# Mutating a minibinder against MepB

The target was the bacterial protein MepB.

Target sequence: MPSLNTNTPLPEILNVLFDKSSFEVSAFANEPESKEYDACRFKLNGQSIVYRSAKVTPKKAGQFVTFWKRNIEGITEPLHENDPFDFYIISVTSETKRGQFIVPKSILIEKGIVATHAKDGKRGFRVYPPWDAPTSKQAEKTQKWQIEYFVEITSNPNLMHVQQLLSI

Starting binder sequence: GKLTPEEYEEIIAELEKIHDDIAATPAELEYLRKKLEPLVARGSKAAKKLLKAVEDIQNNLEDELGEAYADLFATMDDLKYKHNQ

Structure prediction before any mutation:
Amino acid sequence: MPSLNTNTPLPEILNVLFDKSSFEVSAFANEPESKEYDACRFKLNGQSIVYRSAKVTPKKAGQFVTFWKRNIEGITEPLHENDPFDFYIISVTSETKRGQFIVPKSILIEKGIVATHAKDGKRGFRVYPPWDAPTSKQAEKTQKWQIEYFVEITSNPNLMHVQQLLSI
Amino acid sequence: GKLTPEEYEEIIAELEKIHDDIAATPAELEYLRKKLEPLVARGSKAAKKLLKAVEDIQNNLEDELGEAYADLFATMDDLKYKHNQ
């Protein structure tokens, strides 16, 4: 009898938020691309999630994360508005802090990250958790909008904010 | 395509160096801006012109440098993917 691999957990940071409440996780699958960014997909209360962990990179504030698919020709492309997902969840860590950005597809379209028929998208971008100090006015503007979608992971995370971001 | 293993390794190494330089440029511009600020405060006209130029570069090019970083990263991944086919 086939069974789901219940010993292949979500990335641990997700369990802190989603084990403690009425959240229902289903349909987990690792992705073949961006494995270094812990790429996976799952459903959360029926909503389709694309997940990544961002990486700190040398010499630059913020953290980098990939956000692409690979077409049949083997070439990376931005995700598109017609691709089937509802939210992008991006985990960020430092030596002492953890958090997640929970960003709806509509915002990713508005910010030019997800492509439309009229406008190209991005295959990767930077996220700026609140504990990173941006080094330019443009990075400050980016951090300002991203923080609206941010939840810090502490011993007592703000689960009401998480539910609001996911519209549940 | 038809890159030899040695050509592939050389191209990837050079792209990684360029990718690191793109990533470092915003911090280097900010370092220079901070070194220029006290010279402007002391009245240096040359430092004022340089500070303006650095700030113009920061304000006008930073998003483009970020996009170049992501595009180069993805293009390097395309090369690695095809090489390993």

All structures and outcomes here were computational predictions, with each effect on binding computed rather than measured in an experiment.

## Trial 1: A23S and K82D

The binder mutations A23S and K82D ranked lower than the parent sequence. A23, in a loop, had only grazed target K59 and K60, while K82, in helix 4, had lain at the fringe of target E73 and I75. The variant could not be placed reliably on MepB, and such faint original contacts explained little. Both mutations were dropped.

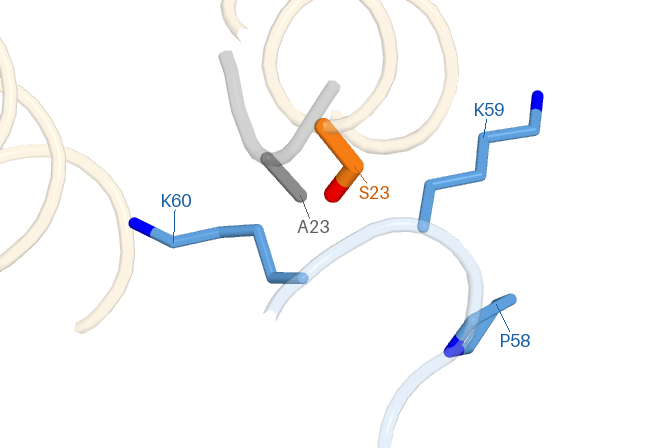
A23S beside target P58, K59 and K60, with the old side chain gray, the new one orange and target residues blue. These views use one predicted model apiece and draw its polar contacts as dashes; the text follows the consensus of the predictions, so the two can differ.

## Trial 2: N59D and Y81E

Predicted affinity was lower with N59D and Y81E. Binder N59, in helix 3, had formed a backbone hydrogen bond with target Q138, and Y81, in helix 4, had rested against target R70 and G74. The variant's binding mode was uncertain. Losing the aromatic ring may have mattered, but the two effects could not be separated, and neither mutation was kept.

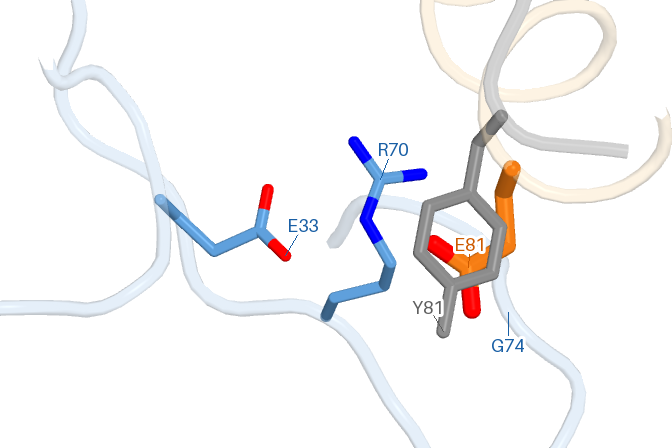
Y81E, with the variant laid onto the earlier design's pose, near target E33, R70 and G74.

## Trial 3: E67D

E67D was favored by the calculation. In helix 4, the glutamate had both leaned on target K122 and formed a salt bridge with it. Aspartate, one methylene shorter, kept the bridge without the packing. A less flexible side chain may have paid less to hold that ion pair in place. The variant became the parent sequence.

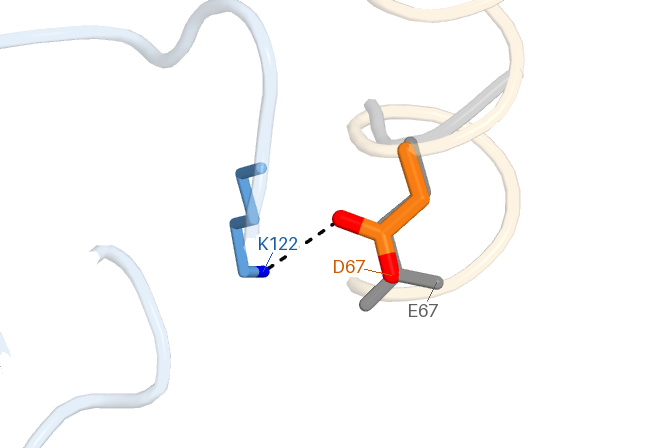
E67D beside target K122.

## Trial 4: E64D

E64D left the ranking essentially unchanged. Neither acid at this binder loop position made a lasting contact with MepB, so side-chain length apparently mattered little in this pose. The parent sequence was retained.

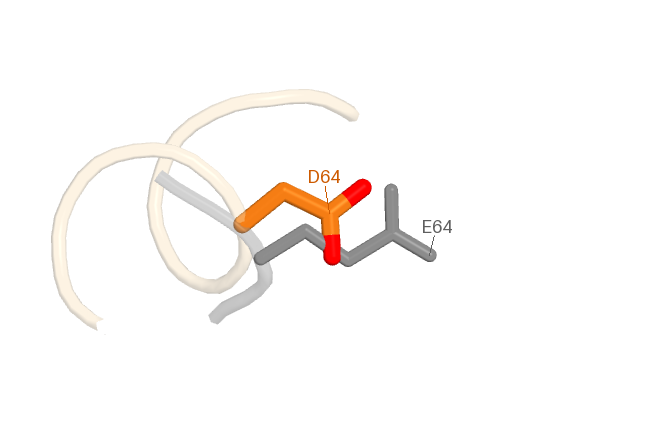
E64D, with no target residue close enough to be drawn.

## Trial 5: D78N

D78N was about equal to the parent sequence by the score. D78, in helix 4, had formed salt bridges with target R70 and R123, packed against I75 and T76, and hydrogen-bonded to the side chain and backbone of T76. Asparagine gave up the salt bridges but hydrogen-bonded to R70 and preserved the I75 and T76 contacts. Shape and hydrogen bonding therefore seemed more important here than charge. D78 stayed.

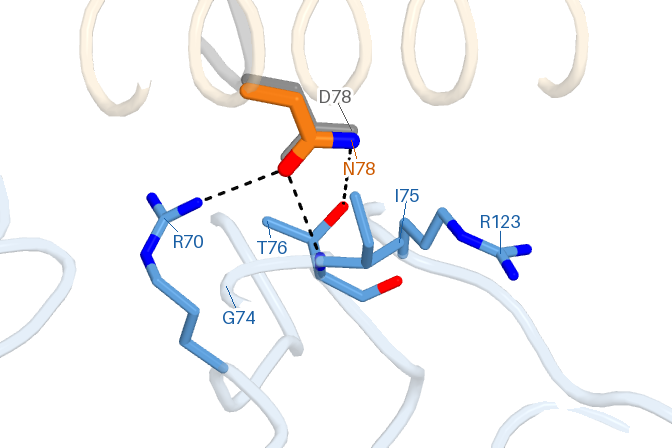
D78N among target R70, G74, I75, T76 and R123.

## Trial 6: D63G

With D63G, predicted affinity was far lower. Binder D63 had packed against target Q138 from the loop preceding helix 4, and the glycine variant yielded no dependable pose. Removing the side chain may have both cost that contact and loosened the loop. The mutation was discarded.

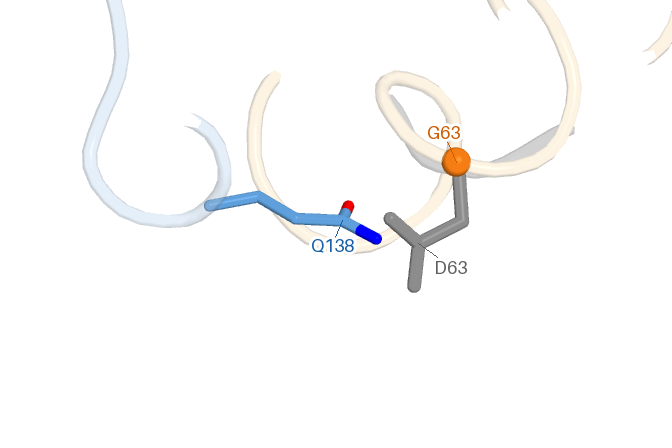
D63G beside target Q138.

## Trial 7: Y81I

Y81I ranked far lower and was rejected. Tyrosine had covered target R70 and G74, whereas the isoleucine variant could not be positioned with confidence. A flat ring can lie along an arginine and over a glycine backbone. Neither branched isoleucine nor the glutamate of trial 2 offered such a face, which suggested a need for aromatic shape.

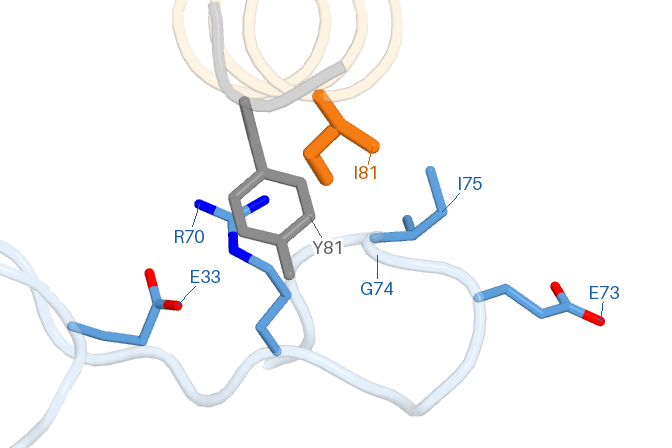
Y81I, with the variant laid onto the earlier design's pose, near target E33, R70, E73, G74 and I75.

## Trial 8: A24M, E30Q and D71E

The calculation disfavored A24M, E30Q and D71E together. Binder loop residue A24 had brushed target K59, E30 in helix 2 had packed against target T135, and D71 in helix 4 had paired with target R123. No convincing complex emerged. Added bulk, lost charge or a longer acid could each have been responsible, and none of the mutations was carried forward.

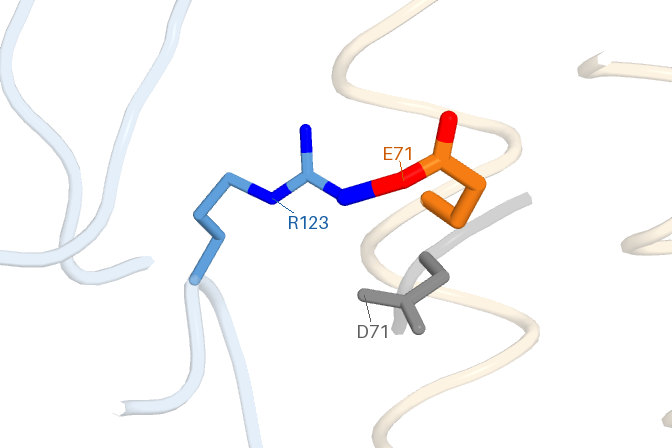
D71E beside target R123.

## Trial 9: D63L

D63L was far inferior by the score. In place of the aspartate's contact with target Q138, the model offered no trustworthy binding arrangement. Leucine supplied the bulk that glycine had lacked, yet fared poorly too, suggesting that this loop relied on aspartate's polarity or its influence on backbone shape. D63 remained.

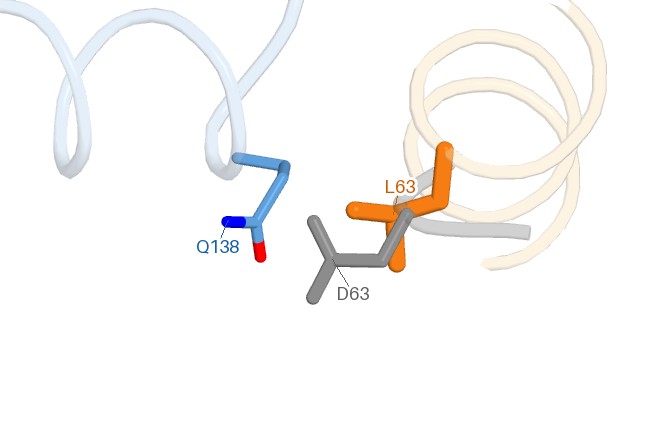
D63L beside target Q138.

## Trial 10: E62I and A68L

Predicted affinity was higher with E62I and A68L. In the binder loop, E62 had hydrogen-bonded to target S136 and packed against Q138. I62 instead packed against S136 and made a backbone hydrogen bond with Q138. Nearby, binder L61 gained its own backbone hydrogen bond with Q138, and binder N59 met target K137.

Position 68, in helix 4, had no persistent target contact as either alanine or leucine. The loop may have become better seated, although an indirect contribution from L68 could not be excluded. Both mutations entered the parent sequence.

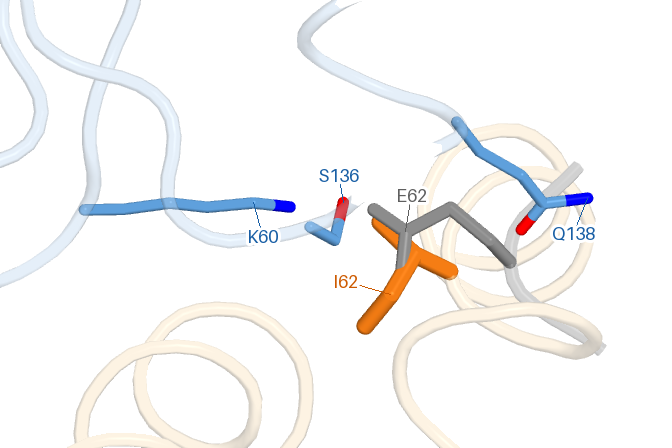
E62I near target K60, S136 and Q138.

## Trial 11: D67E

The reversion D67E ranked far lower. The salt bridge to target K122 dwindled to a glancing contact, and binder D78 lost its bridge to target R123. Since glutamate had reached K122 in the starting design, the extra methylene probably fitted less well in the current setting. In agreement with trial 3, the shorter D67 was retained.

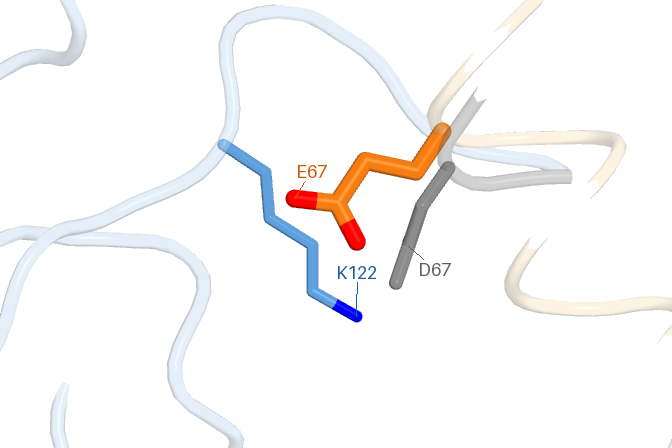
D67E beside target K122.

## Trial 12: I62V, F73N and D78A

I62V, F73N and D78A were strongly disfavored by the calculation. Binder I62 had engaged target S136 and Q138. In helix 4, F73 had nestled against target Y37, F64, T66 and W68, while D78 had held its network around R70, I75, T76 and R123. The variant lacked a credible pose. Removing both an aromatic anchor and a polar one was a plausible cause, though no single mutation could be blamed. All were dropped.

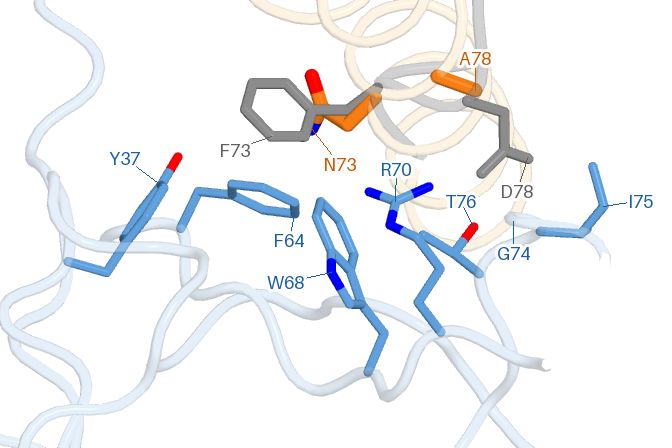
D78A and F73N, with the variant laid onto the earlier design's pose, near target Y37, F64, W68, R70, G74, I75 and T76.

## Trial 13: A23D, E64D and D77S

The combination of A23D, E64D and D77S was superior by the score. Binder A23 had scarcely reached target K60, but D23 packed against T57 and K59, hydrogen-bonded to T57 and the K59 backbone, and formed a salt bridge with R126. Binder Y69 also gained packing against target T57 and R126.

In helix 4, D77 had paired with target R70 but sat near the like-charged E33. S77 removed that repulsion, hydrogen-bonded to R70 and still touched W68. Binder D64 made no stable contact, where E64 had skimmed target Q138. The changes at 23 and 77 offered the likeliest explanations, but neither was tested alone. The variant became the parent sequence.

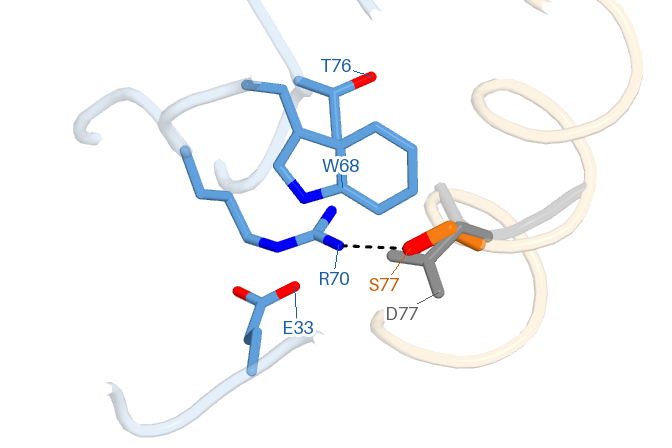
D77S among target E33, W68, R70 and T76.

## Trial 14: D23T, Y69F and F73S

Predicted affinity was much lower with D23T, Y69F and F73S. Binder T23 merely grazed target K59 and K60, losing the aspartate's hydrogen bonds and salt bridge. In helix 4, F69 kept target T57 and F64 but not R126, and S73 kept target F64 and W68 but not Y37 or T66. Binder A24, E30 and L61 also lost contacts. The penalty may have reflected this widespread thinning of the interface, and the parent sequence stood.

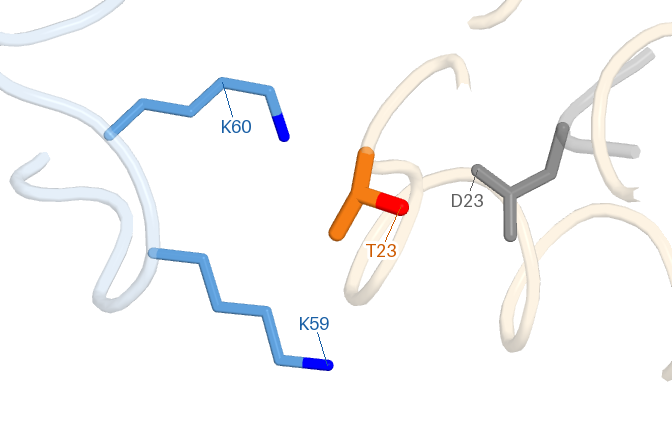
D23T, with the old binder laid onto the new pose, near target K59 and K60.

## Trial 15: A24F and I62V

A24F with I62V was inferior by the score. Binder A24 had packed against target K59, and I62 had engaged S136 and Q138, but neither replacement stayed in contact with MepB. Binder D23 lost its bonds to target T57, K59 and R126, while binder K49 approached the similarly positive target R123. The bulky ring may have displaced its loop, or valine may have seated the other loop less well. Neither was adopted.

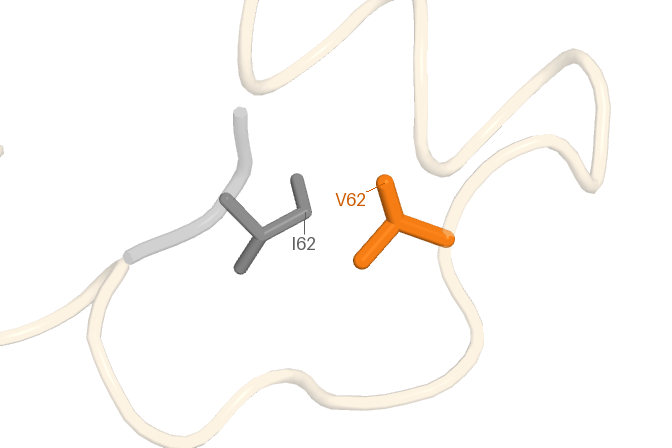
I62V, with the old binder laid onto the new pose and no target residue close enough to be drawn.

## Trial 16: L65Q

L65Q ranked higher and became the parent sequence. The loop leucine had made no sustained target contact, and glutamine only just reached target K60, but the binder shifted on MepB. Binder H19, in helix 1, gained a hydrogen bond to target Y37, and binder I22 settled against target T57 and F64. Meanwhile, D23 let go of target T57 and K59. The benefit probably came from this rearrangement, although glutamine's own contact did not explain why it occurred.

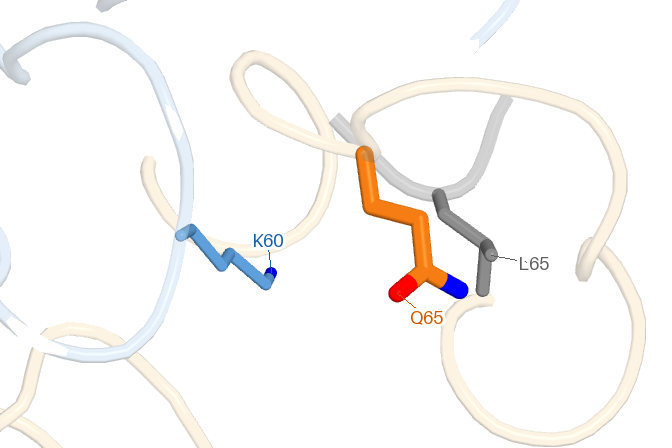
L65Q beside target K60.

## Trial 17: D20A

D20A made no appreciable difference to predicted affinity. Neither residue at this helix 1 position engaged MepB consistently. Binder H19 gained packing against target Y37 while binder D23 lost packing against target K60, changes that may have offset each other. The parent sequence was kept.

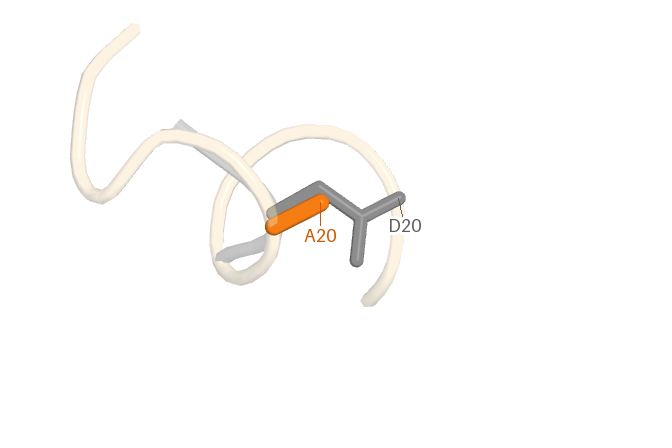
D20A, with no target residue close enough to be drawn.

## The final design

The best design was that of trial 16, carrying A23D, E62I, E64D, L65Q, E67D, A68L and D77S. It ranked far higher than the start, and its interface was predicted with confidence.

Final binder sequence: GKLTPEEYEEIIAELEKIHDDIDATPAELEYLRKKLEPLVARGSKAAKKLLKAVEDIQNNLIDDQGDLYADLFATMSDLKYKHNQ

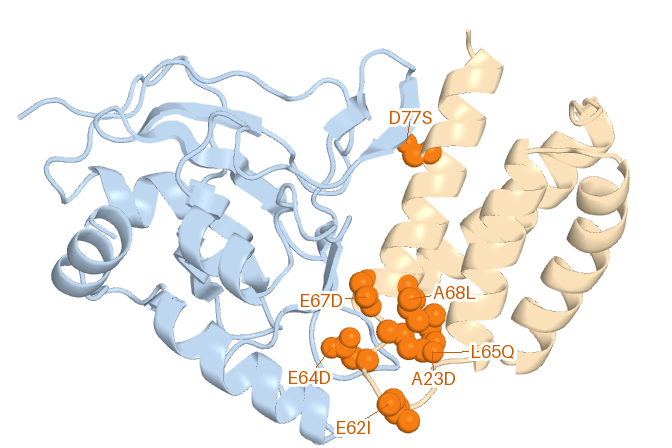
The final complex, with the target pale blue, the binder pale orange and side chains that differ from the start as orange spheres.

## What MepB wants from a binder

The predictions favored a helix 4 combining aromatic packing with short polar side chains. Binder F73 lay against target F64, and Y81 against R70 and G74. The small A70 and A74 fitted against the surface formed by target F64, W68, T76, R123 and G124. Aspartate was preferred at binder position 67, beside target K122, and D71 paired with target R123. Position 78 accepted aspartate or asparagine for hydrogen bonding to target T76, while neutral S77 reached target R70 without opposing E33.

The binder's loops completed the modelled interface. D63 rested on target Q138, and D64, idle in earlier poses, hydrogen-bonded to target Y128 and Q138. Polar Q65 was favored over leucine despite little direct contact. Hydrophobic I22 covered target T57 and F64, acidic D23 paired with target K60, and nearby H19 bonded to target Y37.

The calculations argued most clearly against glycine or leucine at binder position 63, glutamate at 67 and isoleucine at 81. Removing the ring at 73, enlarging A24 and shortening I62 were also disfavored, though only in combination with other mutations.